# Shaping a nanobody against ferredoxin:thioredoxin reductase

The starting design is a 112-residue nanobody that rests all three of its binding loops, CDR1, CDR2 and CDR3, against an archaeal ferredoxin:thioredoxin reductase.

Target sequence: MEEGKNFNENEVLKTFEDFTKSKDFTLNTDKERIELIVQGVLEHEEQYGLKYCPCRMTSGNFDEDLSLICPCNFKIQNNWKEIGECWCSLFIKRKE

Starting nanobody: EVQLVESGGGLVQAGGSLRLSCVASGIFLRYSHIAWYRQPPGNERDWVATIDHRSLRYADSVKGRFTVSRDNAKNTLYLQMNSLEPEDTATYYCWDRFDNIWGQGTLVTVSS

Modelled complex:
């Protein structure tokens, strides 16, 4: 069942890729960064039950932590507004 | 809330060594992009070193003398500084690139 882990990573990656279709943002071109985040959300799902952002500590309060589910509402983040990246650098603004 | 707190600065003689710490809260350093900067008195901040998921990189002026390491269990980044020179005198800061957050800084003074 070791193949199941790689399959789950590929499914998550495909979901992120599909999420960016027809949007003004895309996945980061740094493949190692993408792989790290994909692995991180799967580890958090296994540990905490949902695909929480690996770049933030959960508070342990369910209602507050809903905002950490990946993909999050990154367009309201100051980091998105200032440099065009979500705080985990998974999604980036498309170049003009 | 994301916070970075530097410590370990002090007065040291030239040729000596010092280890700085940067303790993070609100984020996991394993997934972060953190840099060390320093600001000599009366000057602008200069890049010193960066650690991210791919690599450790150092400014030419500190290569071979400074080493960055990370302790994920303590969520702490270290800067080991060896063979210190008076030109290394500065306030040292850690910076979280993804959140654009700076620590308060820790002062290092290297006497001749």
């Amino acid at each position: 069942m070791e193949e199941g882990k790689n399959f789950n990573e590929n499914e998550v990656l495909k979901t992120f890729e599909d999420f960016t279709k027809s949007k003004d943002f895309t996945l980061n071109t740094d493949k190692e960064r993408i792989e790290l985040i994909v692995q991180g959300v799967l580890e958090h799902e296994e540990q905490y039950g949902l695909k929480y952002c690996p770049c933030r500590m959960t508070s342990g309060n369910f209602d507050e932590d809903l905002s950490l589910i990946c993909p999050c509402n990154f367009k309201i983040q100051n980091n998105w507004k200032e440099i065009g990246e979500c705080w985990c650098s998974l999604f980036i603004k498309r170049k003009e | 809330e994301v916070q970075l707190v530097e410590s370990g600065g002090g007065l040291v003689q030239a040729g000596g060594s010092l280890r700085l710490s940067c303790v993070a809260s609100g984020i996991f350093l394993r997934y972060s992009h953190i840099a060390w900067y320093r600001q000599p008195p009366g000057n602008e901040r200069d890049w010193v070193a960066t650690i991210d998921h791919r690599s450790l990189r150092y400014a030419d002026s500190v290569k071979g003398r400074f080493t960055v390491s990370r302790d994920n269990a303590k969520n702490t980044l270290y800067l080991q500084m060896n063979s210190l020179e008076p030109e290394d005198t500065a306030t040292y800061y850690c910076w979280d690139r993804f959140d654009n957050i700076w620590g308060q800084g820790t002062l290092v003074t290297v006497s001749s």

Residues are numbered sequentially along each chain, without an antibody numbering scheme. In CDR1, Gly26, Ile27 and Phe28 lie along the target loop bearing Arg56 and Met57, while Arg30 and Tyr31 meet the helix bearing Leu36, Gly40 and Glu43. CDR2 sets His53 and Arg54 beside the target's acidic Asp30 and Glu32. In CDR3, Phe98 leans on target Trp87, and Arg97 and Asp99 form salt bridges to target Glu85 and Arg56, respectively.

All structures and effects on binding described here are computed, and none is measured. Each variant is made from the best design so far, called the baseline, and compared with it.

## Side chains across the three loops

Replacing isoleucine 27 with glutamate seems to diminish predicted affinity greatly. Ile27 lies against target Arg56, so an acid might look like a natural partner, yet the variant cannot be placed reliably on the target. The position may need nonpolar contact with the arginine more than an opposite charge. Isoleucine stays.

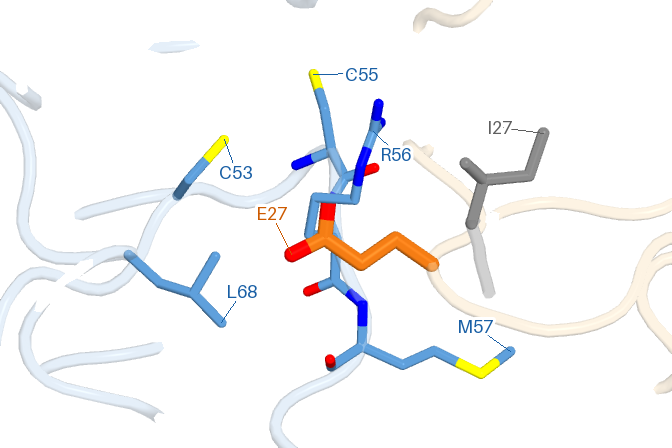
Isoleucine 27 (gray) to glutamate (orange), laid onto the earlier design's pose, with target residues including Cys55, Arg56 and Met57 in blue. Dashes in these pictures mark polar contacts in a single prediction; a bond that most other predictions lack is treated as absent in the text.

According to the prediction, changing tyrosine 31 to serine and arginine 54 to leucine makes the binder worse at holding the target. Tyr31 covers target Leu36, Gly40 and Pro54 and hydrogen-bonds to Glu43, while binder Arg54 pairs with target Asp30. The variant's placement is uncertain, and the loss of either the ring or the charge could be responsible. Neither replacement is kept.

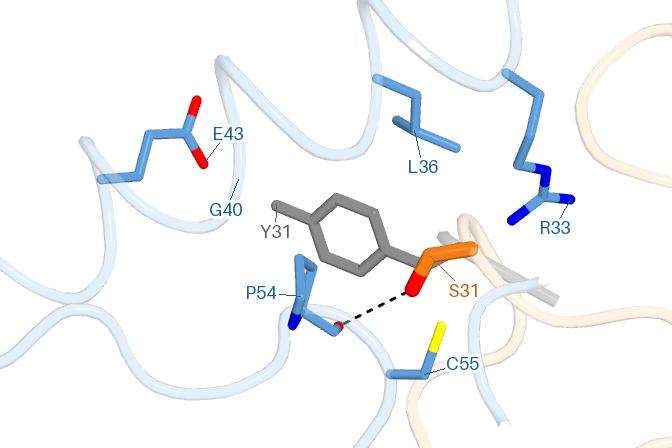
Tyrosine 31 to serine, beside target Leu36, Gray40's helical neighbor Glu43, and Pro54.

With phenylalanine 98 changed to isoleucine, the binder is predicted to bind more strongly than the baseline. Phe98 touches target Arg33, Trp87 and Ser89, whereas Ile98 keeps Trp87 and settles against Asn79 and Glu85. Binder Tyr31 also gains contact with target Ile37 and Cys55, although binder His53 loses its hydrogen bond to target Asp30. The smaller, branched side chain may let the loops seat more comfortably. This variant becomes the baseline.

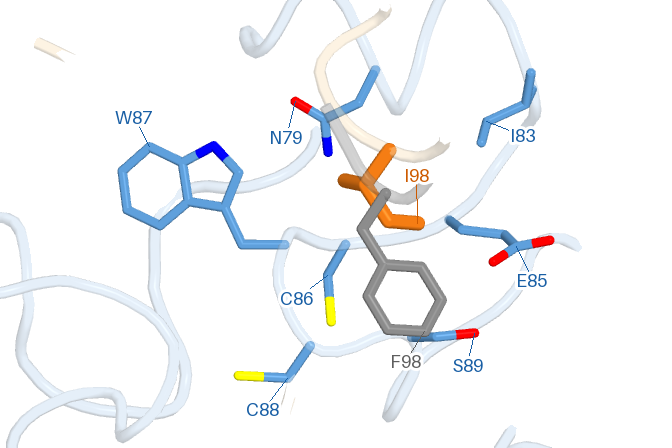
Phenylalanine 98 to isoleucine, among target Asn79, Glu85, Trp87 and Ser89.

## CDR1 and its neighbors

Following the replacements isoleucine 27 to tyrosine and tyrosine 31 to arginine, the modelled complex is less stable. Tyr27 only grazes the target loop where isoleucine rests on Arg56. Arg31 makes a salt bridge to target Glu43 but no longer covers Ile37, Gly40 or Cys55. The new charge pair apparently fails to repay the lost packing, though the cost cannot be assigned to one position. The baseline stands.

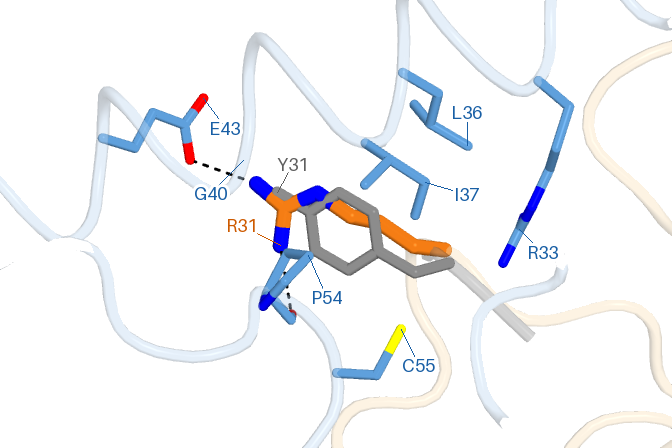
Tyrosine 31 to arginine, with target Leu36, Ile37, Gly40, Glu43 and Pro54.

With tyrosine 31 changed to asparagine alone, the binder's predicted hold on the target loosens sharply, and no dependable binding arrangement emerges. Asparagine can form hydrogen bonds, but it is probably too short and polar to span the surface from target Leu36 to Pro54 as the ring does. Tyr31 is retained.

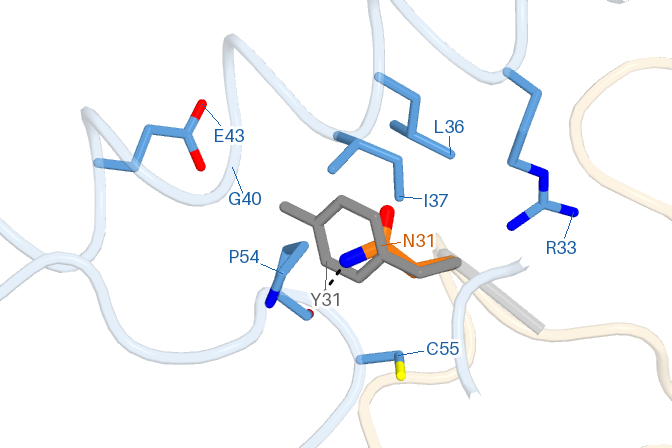
Tyrosine 31 to asparagine, facing target Leu36, Gly40, Glu43 and Pro54.

Changing glycine 26 to serine seems to leave computed affinity intact. Both residues make the same main-chain hydrogen bond to the backbone of target Met57. Such a bond needs no particular side chain, which plausibly explains the tolerance. The baseline keeps glycine.

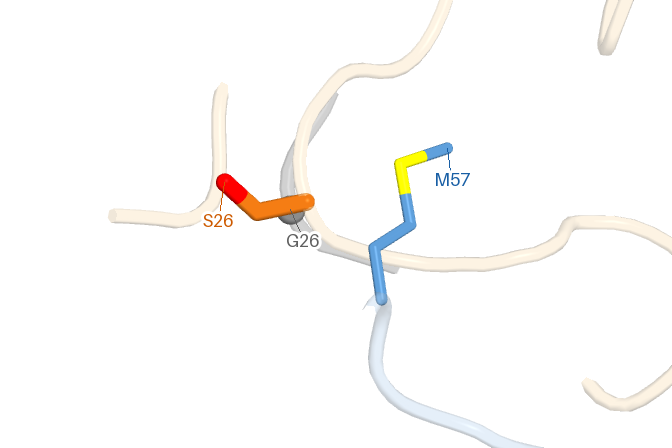
Glycine 26 to serine, next to target Met57.

The prediction for serine 32 to glycine together with isoleucine 98 to glutamate is a binder much worse at holding the target. Ser32 only brushes target Arg33, whereas Ile98 sits against target Asn79, Glu85 and Trp87. An acid beside Glu85 could be repelled, and glycine could slacken CDR1, but the variant's structure is too uncertain to support either explanation. Both replacements are dropped.

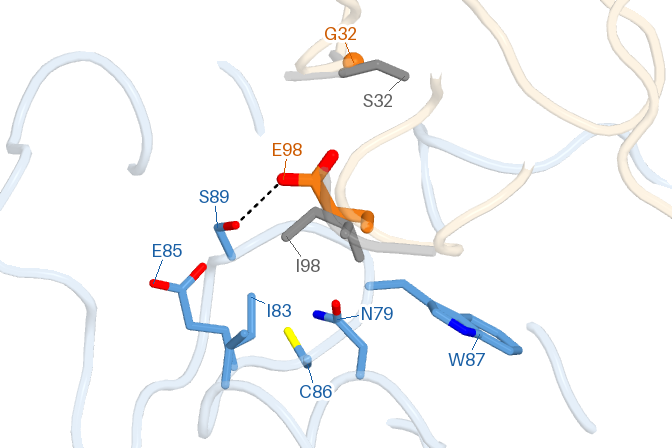
Isoleucine 98 to glutamate and serine 32 to glycine, with target Asn79, Glu85 and Trp87.

A variant combining tyrosine 31 to tryptophan with serine 32 to alanine is expected to bind far more weakly than the baseline. Trp31 preserves much of the packing but loses target Ile37 and the hydrogen bond to Glu43. Ala32, like serine, scarcely reaches target Arg33. The larger ring may fit the helix poorly, although an effect of alanine on loop shape cannot be excluded. Neither is adopted.

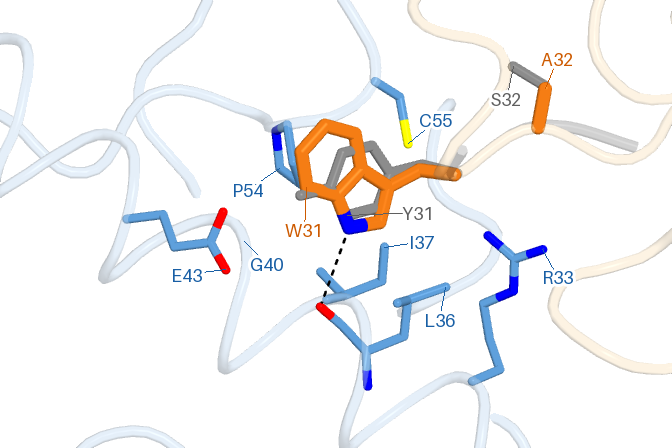
Tyrosine 31 to tryptophan and serine 32 to alanine, near target Arg33, Ile37 and Glu43.

After glycine 26 to serine and phenylalanine 28 to tyrosine, the computed complex is more stable. Residue 26 still bonds to the backbone of target Met57, and the ring at 28 still lies on target Arg56 and Met57. Because Ser26 alone makes no clear difference, the added tyrosine hydroxyl is the likelier source of the gain, though the contacts do not show why. Both replacements enter the baseline.

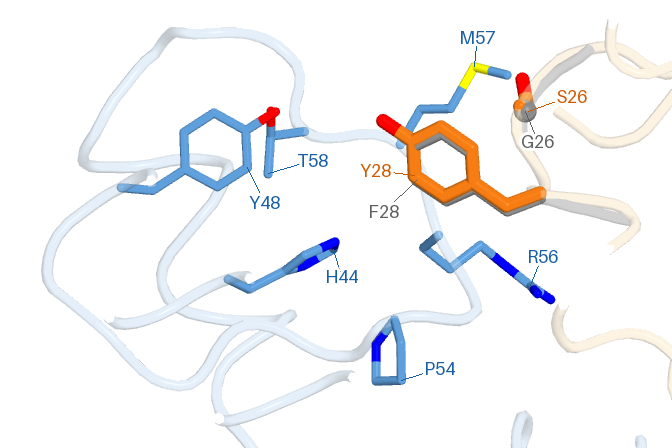
Phenylalanine 28 to tyrosine and glycine 26 to serine, with target His44, Tyr48, Arg56 and Met57.

With serine 26 changed to asparagine, the predicted hold is essentially unchanged. The backbone hydrogen bond to target Met57 persists, and the larger amide side chain finds no additional partner. Serine remains.

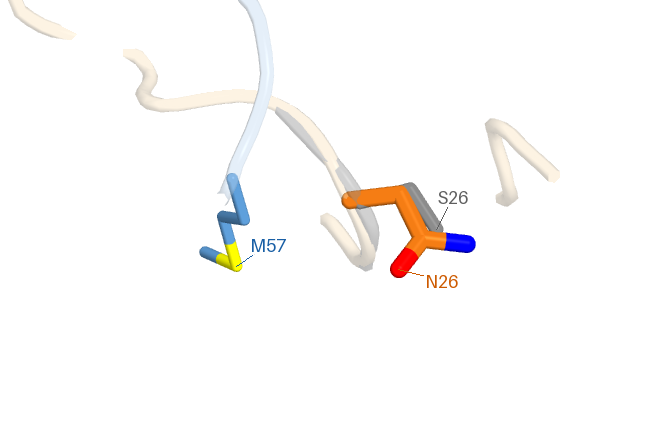
Serine 26 to asparagine, beside target Met57.

Changing serine 26 to aspartate appears to leave predicted affinity where it is. The bond to target Met57 survives, and the acid forms no salt bridge with nearby target Arg56. Proximity to an opposite charge does not guarantee an interaction, and the baseline again keeps serine.

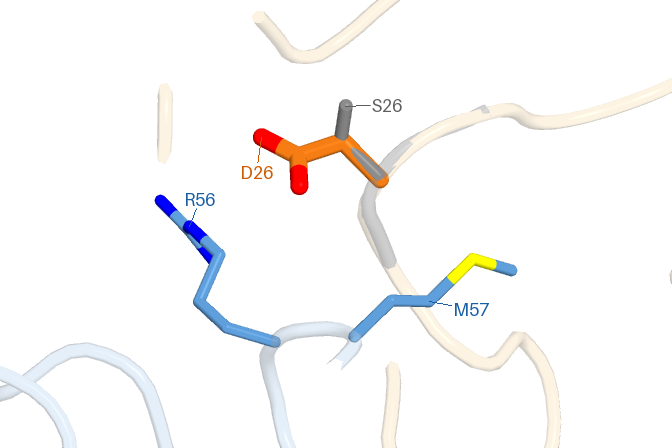
Serine 26 to aspartate, near target Arg56 and Met57.

## Around target Asp30 and Arg33

According to the prediction, aspartate 52 to glycine plus arginine 54 to glycine makes the binder far worse at holding the target. In the current baseline, Asp52 forms a salt bridge with target Arg33, and Arg54 forms one with target Glu32. Neither glycine keeps a lasting contact. Removing Asp52 does relieve its close approach to the like-charged target Asp30, but the lost bridges and a floppier CDR2 probably outweigh that relief. The pair is discarded.

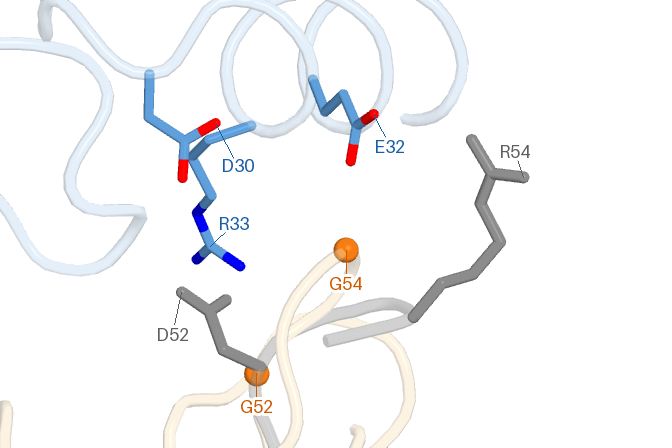
Aspartate 52 and arginine 54 to glycine, opposite target Asp30, Glu32 and Arg33.

The variant with histidine 33 changed to tyrosine is computed to bind more strongly than the baseline. Binder His33 hardly reaches target Arg33, whereas Tyr33 lies against it, hydrogen-bonds to it and also touches target Ser89. In CDR2, His53 and Arg54 gain polar bonds to target Asp30, while Asp52 loses both its bridge to target Arg33 and its unfavorable approach to Asp30. The longer ring seems to fill underused space, and Tyr33 is carried forward.

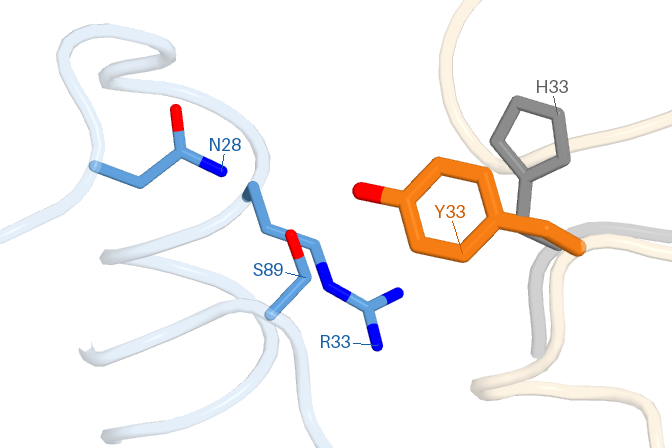
Binder histidine 33 to tyrosine, with target Asn28, Arg33 and Ser89.

## Along target His44 and the Arg56 loop

Following serine 26 to lysine and tyrosine 31 to tryptophan, the predicted complex is much less stable. Lys26 maintains the backbone bond to target Met57. Trp31 keeps tyrosine's packing partners and adds target His44, but binder Tyr33 loses its hydrogen bond to target Arg33. Both variants containing Trp31 fare badly, which suggests that the ring is too bulky, although neither tests it alone. The baseline is unchanged.

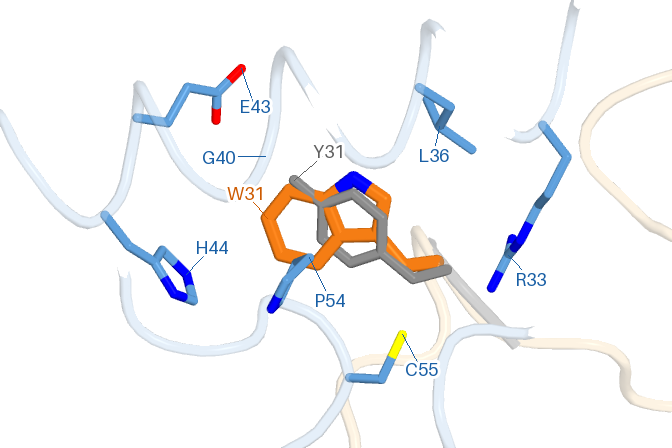
Tyrosine 31 to tryptophan, against target Leu36, Gly40, His44 and Pro54.

With tyrosine 28 to lysine and aspartate 99 to histidine, the modelled hold loosens greatly. Lys28 gains hydrogen bonds to target His44 and the Cys55 backbone but leaves Arg56. His99 loses the salt bridge to that same arginine, and binder Ile27 parts from it too. Stripping target Arg56 of these partners is a plausible cause, and neither replacement is kept.

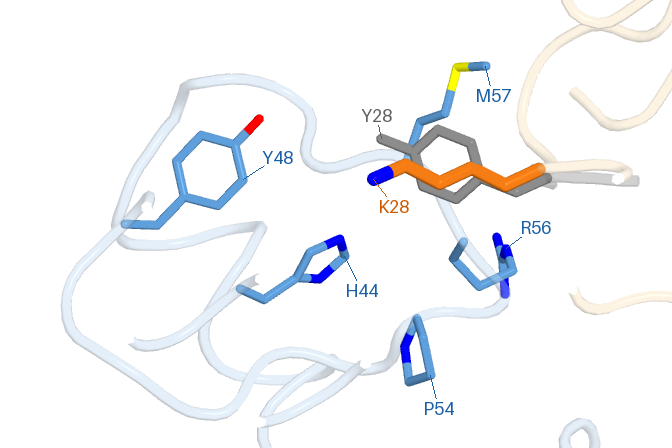
Tyrosine 28 to lysine, among target His44, Tyr48, Arg56 and Met57.

Combining tyrosine 28 to phenylalanine with aspartate 99 to glutamate seems to diminish computed affinity severely. The contacts do not explain this: Phe28 still rests on target Arg56 and Met57, and Glu99 keeps the salt bridge while adding a hydrogen bond to target Trp87. Reverting residue 28 may undo the earlier gain, and the longer acid may strain CDR3. The baseline retains Tyr28 and Asp99.

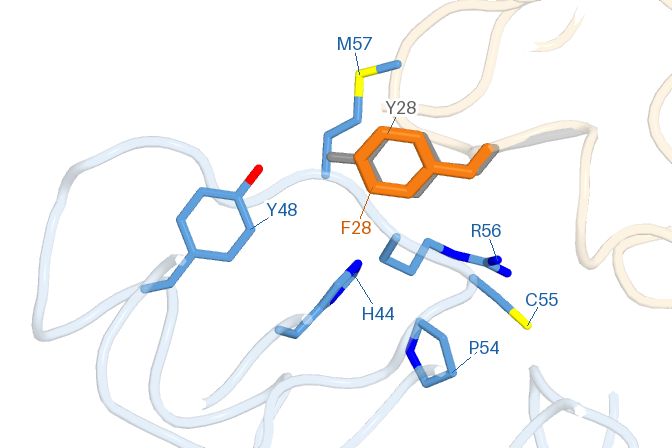
Tyrosine 28 to phenylalanine, with target His44, Cys55, Arg56 and Met57.

Changing aspartate 99 to glycine is predicted to make the binder worse at holding the target. The salt bridge to target Arg56 disappears, and Gly99 only skims target Trp87. Binder Ile27 shifts from Arg56 to Trp87, and binder Tyr33 loses its hydrogen bond. This single replacement suggests that Asp99 both pairs with the arginine and helps organize neighboring contacts, and aspartate stays.

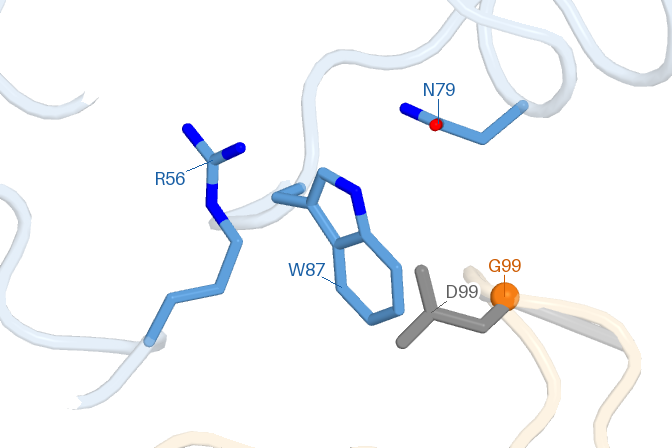
Aspartate 99 to glycine, near target Arg56, Asn79 and Trp87.

## CDR2 and the Met57 side of the interface

With binder arginine 57 changed to glutamate, the variant is expected to bind about as strongly as the baseline. Neither side chain makes a persistent contact with the target, which probably explains why even a charge reversal is tolerated. The replacement is not carried forward.

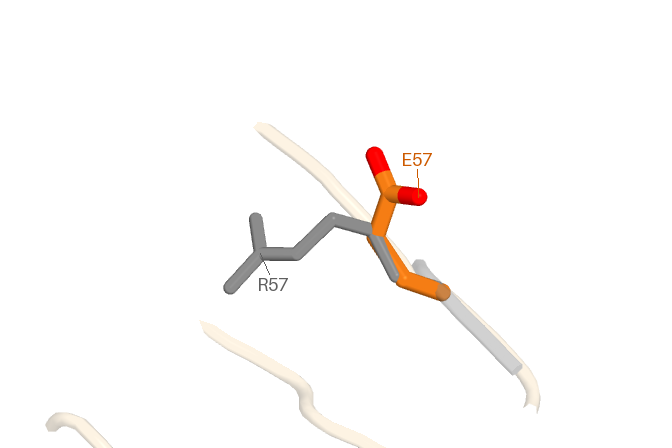
Binder arginine 57 to glutamate, with no target residue close enough to draw.

Following tyrosine 28 to arginine and arginine 54 to isoleucine, the modelled complex is about equally stable. Unlike lysine in the earlier variant, Arg28 stays against target Arg56 as well as Met57, and it adds hydrogen bonds to target His44 and the backbones of Pro54 and Cys55. Ile54 gives up the salt bridge to target Asp30. A gain may offset a loss, or both replacements may be nearly neutral. The baseline stands.

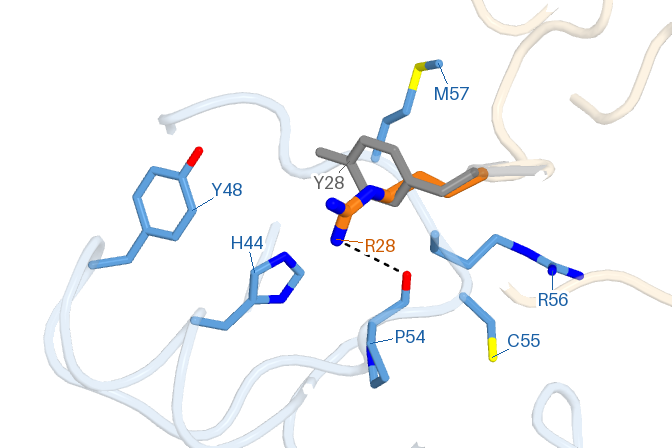
Tyrosine 28 to arginine, among target His44, Pro54, Cys55, Arg56 and Met57.

## The interface as a whole

The best design carries glycine 26 to serine, phenylalanine 28 to tyrosine, histidine 33 to tyrosine and phenylalanine 98 to isoleucine. Its interface is modelled with confidence, and its predicted binding is far better than that of the starting design.

Final nanobody: EVQLVESGGGLVQAGGSLRLSCVASSIYLRYSYIAWYRQPPGNERDWVATIDHRSLRYADSVKGRFTVSRDNAKNTLYLQMNSLEPEDTATYYCWDRIDNIWGQGTLVTVSS

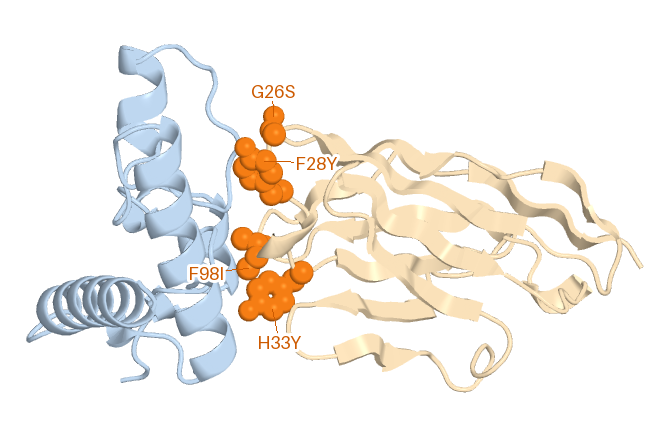
The whole final complex, with the target in pale blue, the binder in pale orange and the side chains that differ from the start as orange spheres.

The predictions favor a binder that surrounds target Arg56 with nonpolar Ile27, Tyr28 and the short acid Asp99. They favor tyrosine at binder position 31, spanning the target helix and Pro54, and another at 33, reaching target Arg33 and Ser89. At 98, a compact hydrophobic side chain suits the surface beside target Trp87. Around these, binder Arg30 and Arg97 pair with target Glu43 and Glu85, and binder His53 meets target Asp30, though none of the three is varied.

Binder positions 26 and 57 have room for variation, and Arg54 can give way to isoleucine, at least alongside arginine at 28. The predictions disfavor glutamate at 27, asparagine at 31 and glycine at 99. With less certainty, because the replacements come in pairs, they also argue against the other substitutes tried at 31 and 99, an acid at 98, and glycines at both 52 and 54.